# Fitting a nanobody to ribonuclease VapC

A phenylalanine, the only aromatic residue in the site considered here, sits on a helix of ribonuclease VapC from Methylocystis. Around it lie aliphatic side chains, several acidic residues and short stretches of loop. VapC is the target, and the binder is a nanobody (VHH), with three variable loops, CDR1 to CDR3, carried on a framework.

Target sequence: MFVDTSAIVAILCGEDDAAELAGRLASAERRFTSPVVRLEACMVLALKLDITPAQANALFEDFLDEAHVSITPINDKIGVLAVACFESYGKGRHPARLNLGDCLSYACAKAYRSALLFKEDDFSQTDVETTSARARNDPQS

Starting nanobody: DVQLQASGGGSVQAGGSLRLSCVASQNLSTIWLWGWYRQVPGSQRERVALIGKSVIDYAGSVEGRFTISRDNAKNSIYLQMNNLKPEDSAVYYCRAFGIGNYWGQGTQVTVSS

The two are predicted to dock like this:
């Protein structure tokens, strides 16, 4: 399971669906995220919690340790997949309106053939596998 | 399920002090962050203080007057509130963050001028 920024922020800020997202995360056999998610999550956490980015990063490290989430590097293969993602689902090209971080999270999930854990509806308009075990060959739902 | 019990609220005159306590019903070894929040009627809950393994933080309105602390052996956090002002009057809630999110029942703090 690849854990996107929106899911991590929802859990750590205690949003209404935080318990559901945390439960889906805990049920996964493998959990990972990316260096881009670290930066995005820390930027949002610093704003929402009114703390420094360094304090947000300490919180993020505590989350990775407690939730057993690993960091996976982003290589050029993932970059190529992110470009393809932007062409198909990107902001200004598709109703999903995926941004830079979204395309990289999508590409990471695709590269490792993993389900994506997220809060925002944007990924639901893509062919990415979700934690609901929905079939990935249902791109029109 | 885990329960958080908040206590120590009450009425005090401006400039006074109170100490809030929050205890978890079970040992929460997977809790990485605790917090105190407050709410006045008609408003959303606002963050007052956070304490984690590597983080302590305060809202600007309470910095220097309030102190959060943690006692892991007692599964408890505390909020020492000094130099209380009428604008600190609210229902205070404790919260625990982990693989699971837990809210305490509120405790009323009333500061009279």
């Amino acid at each position: 399971m690849f854990v996107d920024t929106s899911a991590i922020v929802a859990i750590l800020c205690g949003e209404d669906d935080a318990a559901e997202l945390a439960g889906r995360l805990a049920s996964a056999e493998r959990r990972f995220t990316s260096p881009v998610v670290r930066l995005e999550a820390c930027m949002v956490l610093a704003l929402k919690l009114d703390i420094t980015p360094a304090q947000a990063n300490a919180l993020f490290e505590d989350f990775l340790d407690e939730a057993h989430v690993s960091i996976t590097p982003i290589n050029d293969k993932i970059g190529v997949l992110a470009v393809a993602c932007f062409e198909s689902y990107g902001k200004g090209r598709h109703p999903a309106r995926l941004n830079l971080g979204d395309c990289l999270s999508y590409a990471c999930a695709k590269a490792y053939r993993s389900a994506l854990l997220f809060k925002e509806d944007d990924f639901s308009q893509t062919d990415v596998e979700t934690t609901s075990a929905r079939a990935r060959n249902d791109p029109q739902s | 399920d885990v329960q958080l019990q908040a206590s120590g609220g009450g009425s005090v005159q401006a400039g006074g002090s109170l100490r809030l306590s929050c205890v978890a019903s079970q040992n929460l070894s997977t809790i990485w962050l605790w917090g105190w929040y407050r709410q006045v009627p008609g408003s959303q809950r606002e963050r007052v203080a956070l304490i984690g393994k590597s983080v302590i933080d305060y809202a600007g309105s309470v910095e220097g007057r309030f102190t959060i602390s943690r006692d892991n052996a007692k599964n408890s956090i505390y909020l020492q509130m000094n130099n209380l002002k009428p604008e600190d009057s609210a229902v205070y809630y404790c919260r625990a963050f982990g693989i699971g999110n837990y809210w305490g029942q509120g405790t009323q703090v009333t500061v009279s001028s």

Every structure here is predicted, and every outcome is calculated from those structures rather than measured. Each step mutates the running best and is compared with it. Residues are numbered sequentially along each chain, not by an antibody scheme.

## Step 1: K53L

K53L, in the binder's CDR2, comes out behind the starting design in the prediction. It trades a flexible, positively charged side chain for a hydrophobic one. Neither design is placed reliably on the target, so no contact can explain the difference. The start remains the running best.

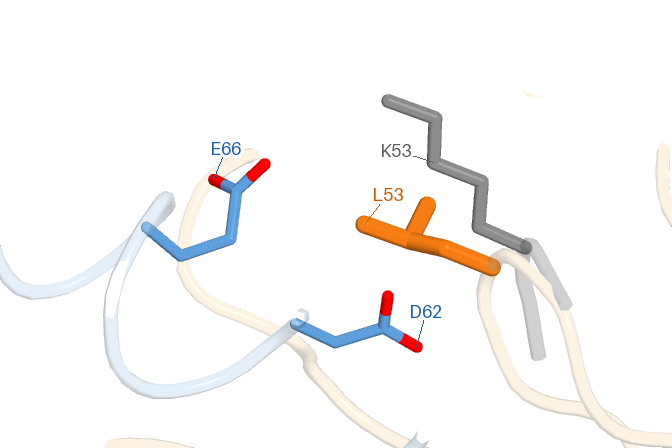
K53L with target D62 and E66, showing the old side chain in gray, the new one in orange and target residues in blue. The close-ups each come from a single predicted structure, whose polar contacts are dashed; the text follows the consensus of the predictions, so the two can differ.

## Step 2: S54D and R95K

The calculation disfavors S54D in CDR2 combined with R95K in CDR3. One mutation adds a negative charge, while the other keeps a positive charge but gives up arginine's broad hydrogen-bonding group. The binder's position is still too uncertain to interpret, and both are dropped.

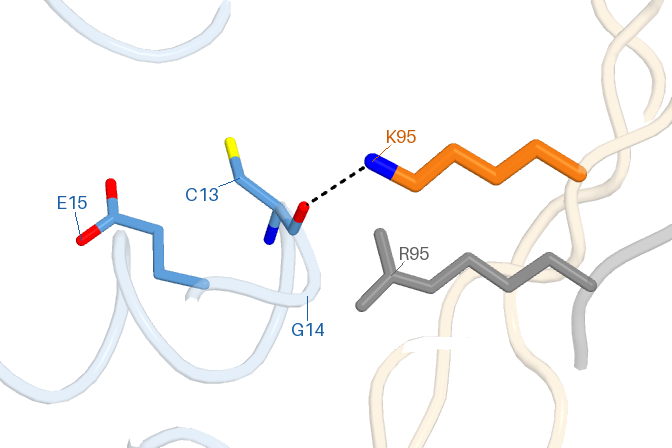
R95K with target C13, G14 and E15.

## Step 3: S54N and I56V

With S54N and I56V, both in CDR2, the nanobody is predicted to bind worse. A small hydroxyl side chain becomes a larger amide, and a branched hydrophobic one shortens by a carbon. Again there is no dependable model of the interface, and the starting design stays.

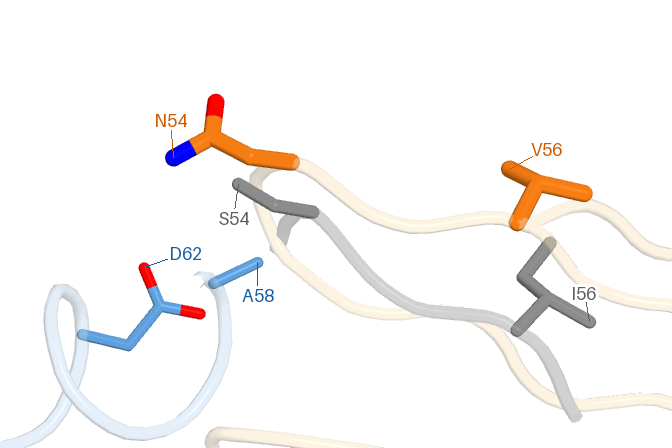
S54N and I56V with target A58 and D62.

## Step 4: S54Y and R95E

S54Y with R95E falls behind in the prediction and is set aside. The pair puts an aromatic ring in CDR2 and reverses a charge in CDR3. These are substantial chemical changes, but the binder still finds no well-defined place on the target, so the cause is unresolved.

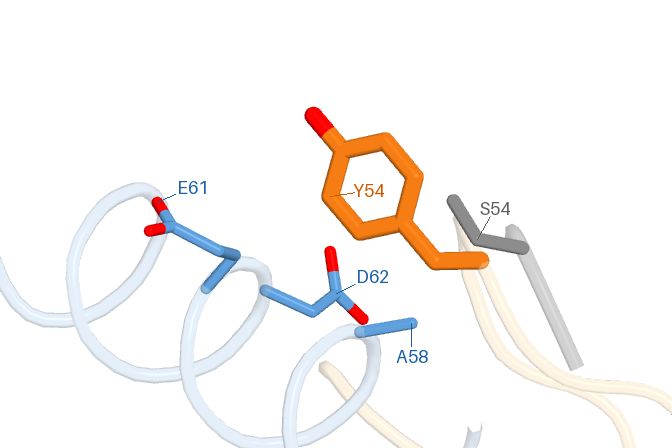
S54Y with target A58, E61 and D62.

## Step 5: W32L

W32L, in CDR1, comes out far ahead in the prediction and becomes the running best. The tryptophan design has no reliable placement, whereas binder L32 settles against target L59, D62, F63 and E66, along one face of a helix.

Leucine suits the hydrophobic L59 and F63, and it can also rest against the carbon portions of the acidic side chains. A reasonable inference is that it fits a space where tryptophan's broad, rigid ring is awkward. Because the mutation comes alone, the gain belongs to it.

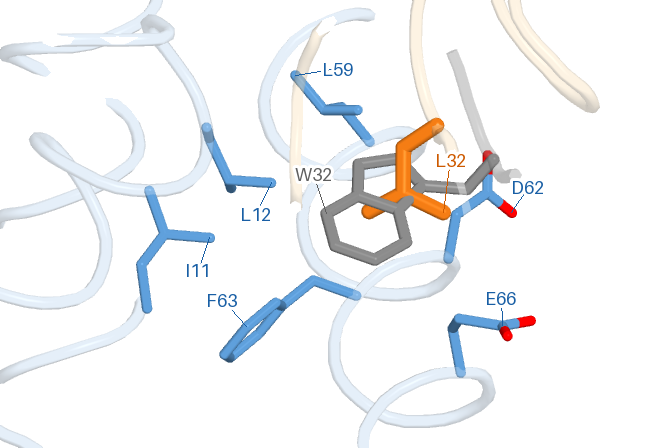
W32L with target I11, L12, L59, D62, F63 and E66.

## Step 6: L33F and G98V

L33F in CDR1 and G98V in CDR3 are together strongly disfavored by the calculation. Beforehand, binder L33 lies against target L59, and binder G98 only grazes target I11 and L12. Afterward, the complex is no longer modelled with confidence. Both mutations add bulk, so crowding is possible, but neither can be singled out. Neither is kept.

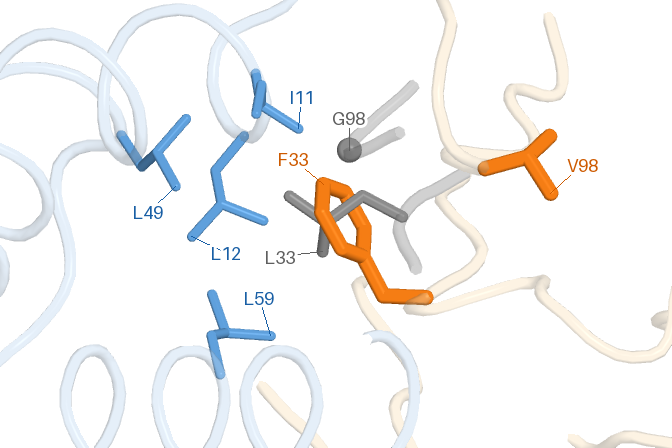
L33F and G98V with target I11, L12, L49 and L59.

## Step 7: F97W and N101T

The CDR3 pair F97W and N101T is predicted to bind far worse. In the running best, F97 contacts target C13 and L49, while N101 rests on target G14 and hydrogen-bonds to its backbone. The variant has no dependable placement. The larger ring may not fit, or the shorter threonine may miss the hydrogen bond, and this step cannot separate the two. The W32L design stands.

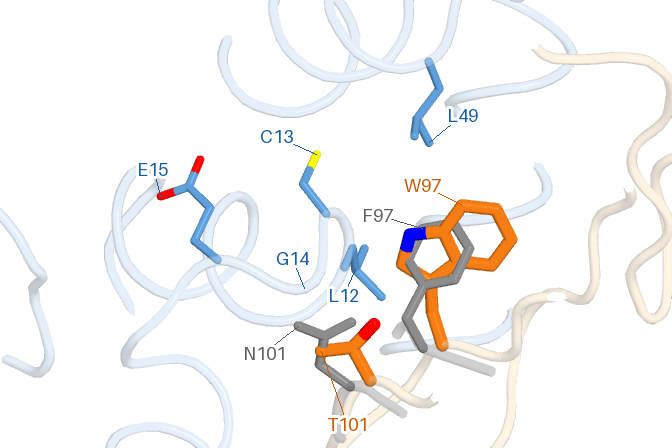
F97W and N101T with target C13, G14 and L49 among the residues drawn.

## Step 8: F97L

F97L alone lands far behind in the prediction and is not adopted. Binder F97 packs against target C13 and L49, but leucine merely brushes target L12, C13 and G14.

The losses spread: binder T30 leaves target E66, and binder I99 loses both its packing and its backbone hydrogen bond with target I11. In this design, the phenyl ring appears to help seat CDR3 against the target.

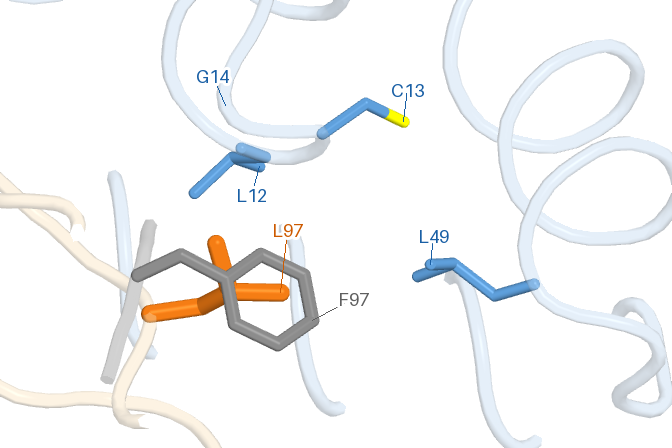
F97L with target L12, C13, G14 and L49.

## Step 9: I56T and R95Q

The calculation strongly disfavors I56T with R95Q, leaving the running best unchanged. The backbone of binder I56 hydrogen-bonds to target Q55, and binder R95 hydrogen-bonds to the backbone of target C13 and G14. With the mutations, the binder's position becomes uncertain. Glutamine may lack arginine's reach, although a contribution from the more polar threonine cannot be excluded.

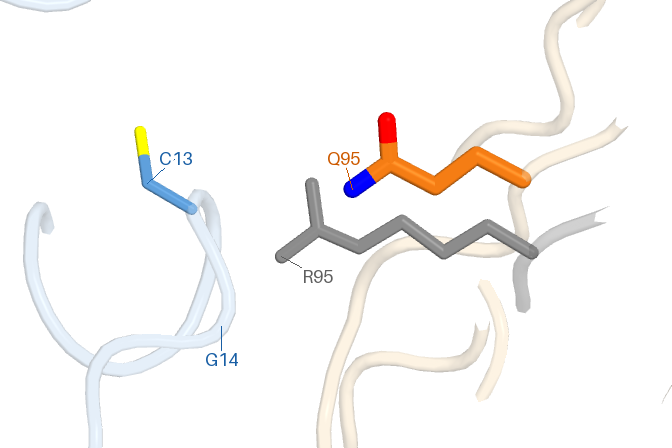
R95Q with target C13 and G14.

## Step 10: S29Y and V55H

S29Y in CDR1 and V55H in CDR2 come out far behind in the prediction, and both are discarded. Binder S29 makes only glancing contact with target E66, while V55 sits against target Q55 and L59. Replacing these small side chains with rings leaves no reliable complex. Either ring could be too large for its surroundings.

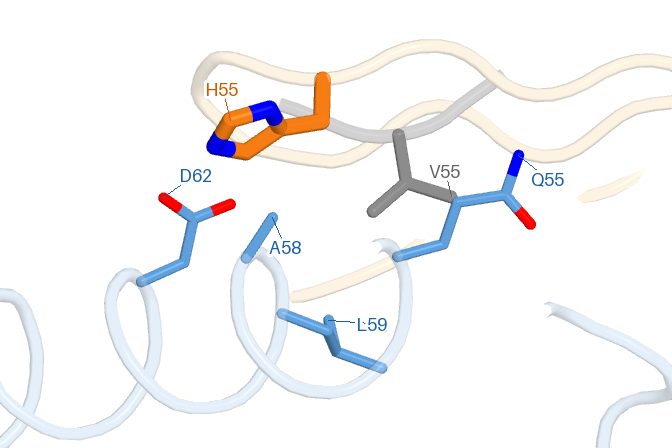
V55H with target Q55, A58, L59 and D62.

## Step 11: D57N and G98Y

With D57N in CDR2 and G98Y in CDR3, the nanobody is predicted to bind better, and both join W32L in the running best. Binder N57 keeps the aspartate's contacts, packing against target I51 and Q55 and hydrogen-bonding to Q55. Where glycine hardly reaches target I11 and L12, Y98 lies against both, as well as F63 and E66.

Elsewhere, binder L33 gains target L49, and binder K53 forms a salt bridge with target E66. Framework R47 now contacts target D50 but gives up a hydrogen bond to the L49 backbone. Binder V55 loses target L59, and R95 loses its hydrogen bond to target C13.

Tyrosine covering a hydrophobic patch is an attractive explanation, but removing a negative charge near an acidic surface could also help. The credit belongs to the pair.

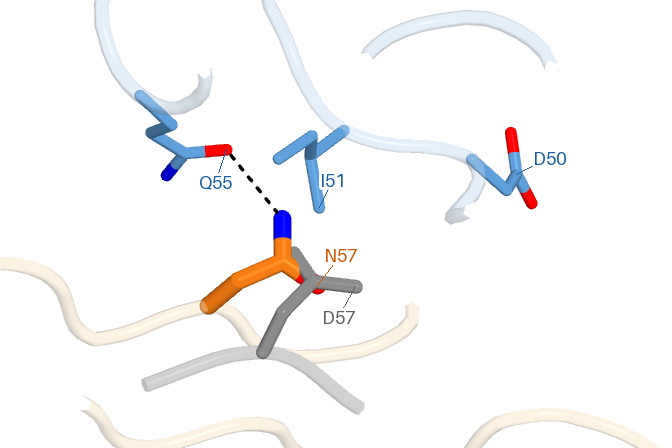
D57N with target D50, I51 and Q55.

## Step 12: S54N and V55I

S54N and V55I are disfavored by the calculation and are not carried forward. Binder S54 hydrogen-bonds to target D62 through both backbone and side chain, and asparagine keeps only the side-chain interaction. Binder I55 retains target Q55 and adds I51.

Meanwhile, binder L33 loses target L49, Y98 loses target L12, and I99 loses its backbone hydrogen bond with target I11. The larger CDR2 residues may nudge the whole binder, costing more than the added packing returns.

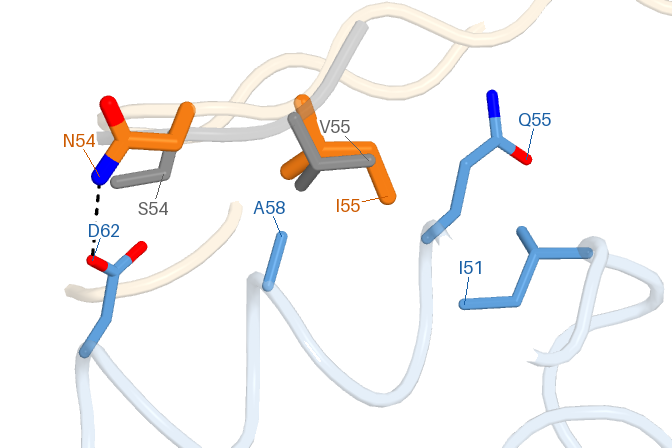
S54N and V55I with target I51, Q55, A58 and D62.

## Step 13: L32W and I56T

L32W with I56T is predicted to bind far worse, so the running best holds. Binder T56 preserves the backbone hydrogen bond to target Q55. Position 32 changes more: leucine contacts target D62, F63 and E66, whereas tryptophan contacts L12 and E66.

Binder Y98 comes away from target I11 and L12, and L33 from target L49. Tryptophan may be intruding on the tyrosine's space, though its effect is not isolated here.

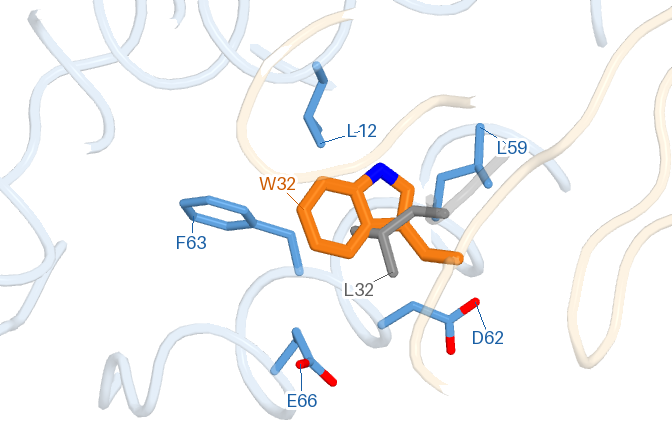
L32W with target L12, L59, D62, F63 and E66.

## Step 14: F97L and N101D

F97L and N101D together come out ahead in the prediction and enter the running best. Binder L97 keeps target C13 but lacks phenylalanine's contact with L49, and D101 rests on target G14 as asparagine does. These contacts do not explain the gain.

The contrast with step 8 shows that a mutation's effect can depend on its neighbors. With Y98 now supporting CDR3 and L33 reaching target L49, the ring at position 97 may have become dispensable.

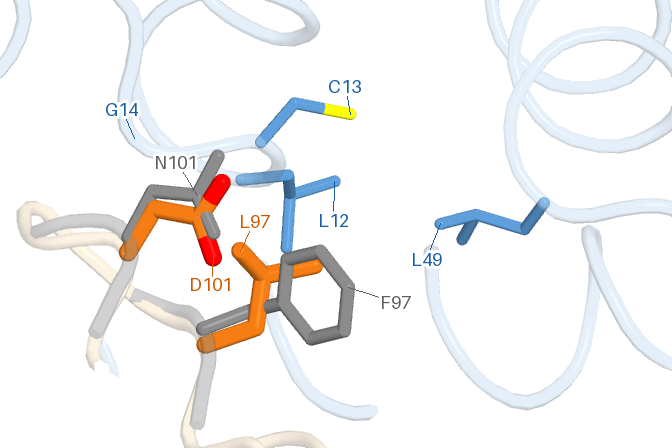
F97L and N101D with target L12, C13, G14 and L49.

## Step 15: D101N

The reversal D101N comes out about level in the prediction, and the running best keeps D101. Either residue lies against target G14. Binder I56 loses its backbone hydrogen bond to target Q55, at no evident cost.

This variant is the step 11 design plus F97L alone. Its near tie suggests that the gain in step 14 comes mainly from the leucine, with the charge at position 101 mattering little.

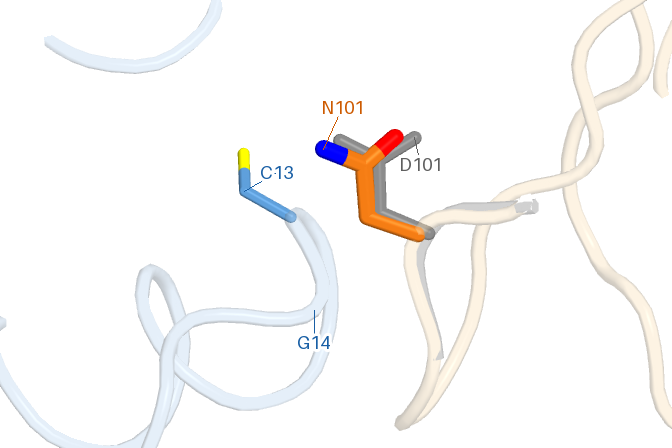
D101N with target C13 and G14.

## Step 16: L32W and D101T

L32W with D101T is strongly disfavored by the calculation, and neither is kept. Binder W32 retains target F63 and E66 but exchanges D62 for L12. T101 swaps packing against target G14 for a hydrogen bond to the C13 backbone.

Binder V55 gains target A58, but L33 loses target L59, and Y98 again loses target I11 and L12. Seeing the pattern of step 13 with a different partner mutation strengthens the inference that tryptophan displaces the tyrosine.

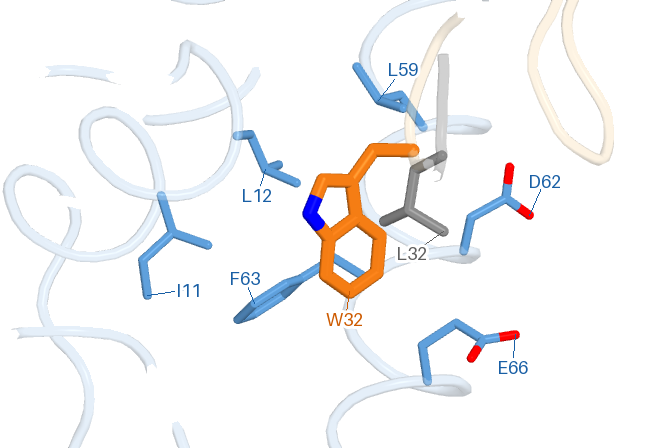
L32W with target I11, L12, L59, D62, F63 and E66.

## The design with W32L, D57N, F97L, G98Y and N101D

The overall best is the design from step 14. It is predicted to bind far better than the start, and its interface is modelled with confidence.

Final nanobody: DVQLQASGGGSVQAGGSLRLSCVASQNLSTILLWGWYRQVPGSQRERVALIGKSVINYAGSVEGRFTISRDNAKNSIYLQMNNLKPEDSAVYYCRALYIGDYWGQGTQVTVSS

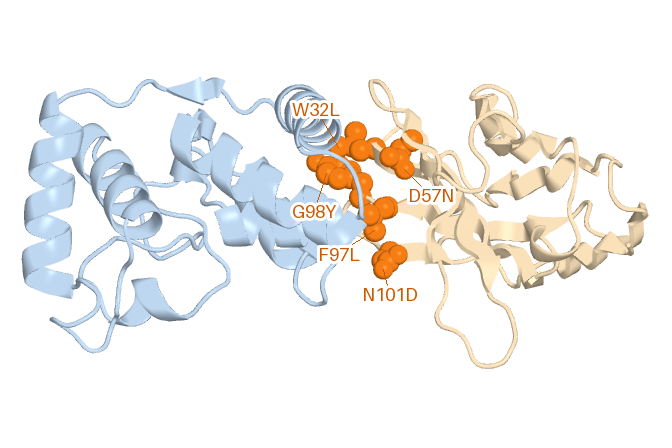
The whole final complex, with the target in pale blue, the binder in pale orange and side chains that differ from the start as orange spheres.

## What this target wants from a binder

The predictions favor well-fitted hydrophobic side chains around target F63. Leucine at binder position 32 has the clearest support. Beside it, tyrosine at 98 spans target I11, L12, F63 and E66, while binder L33 covers target L49 and L59. Binder I99 pairs its backbone with target I11 and lies against A19 and A22. At position 97, next to target C13, leucine is favored over phenylalanine only in the design that already carries N57 and Y98.

Around this center, the favored design meets acidic and polar residues with complementary groups. Binder R47 and K53 form salt bridges with target D50 and E66, respectively. A small serine at 54 hydrogen-bonds to target D62, and the neutral N57 and the backbone of I56 engage target Q55. Position 101 accepts aspartate or asparagine.

The predictions argue most firmly against tryptophan at 32. Larger side chains at 29, 33, 54 and 55, tryptophan at 97 and replacements of R95 also warrant caution, although each is disfavored only as part of a pair. Overall, the calculation favors side chains that let all three loops sit on the target together without displacing one another.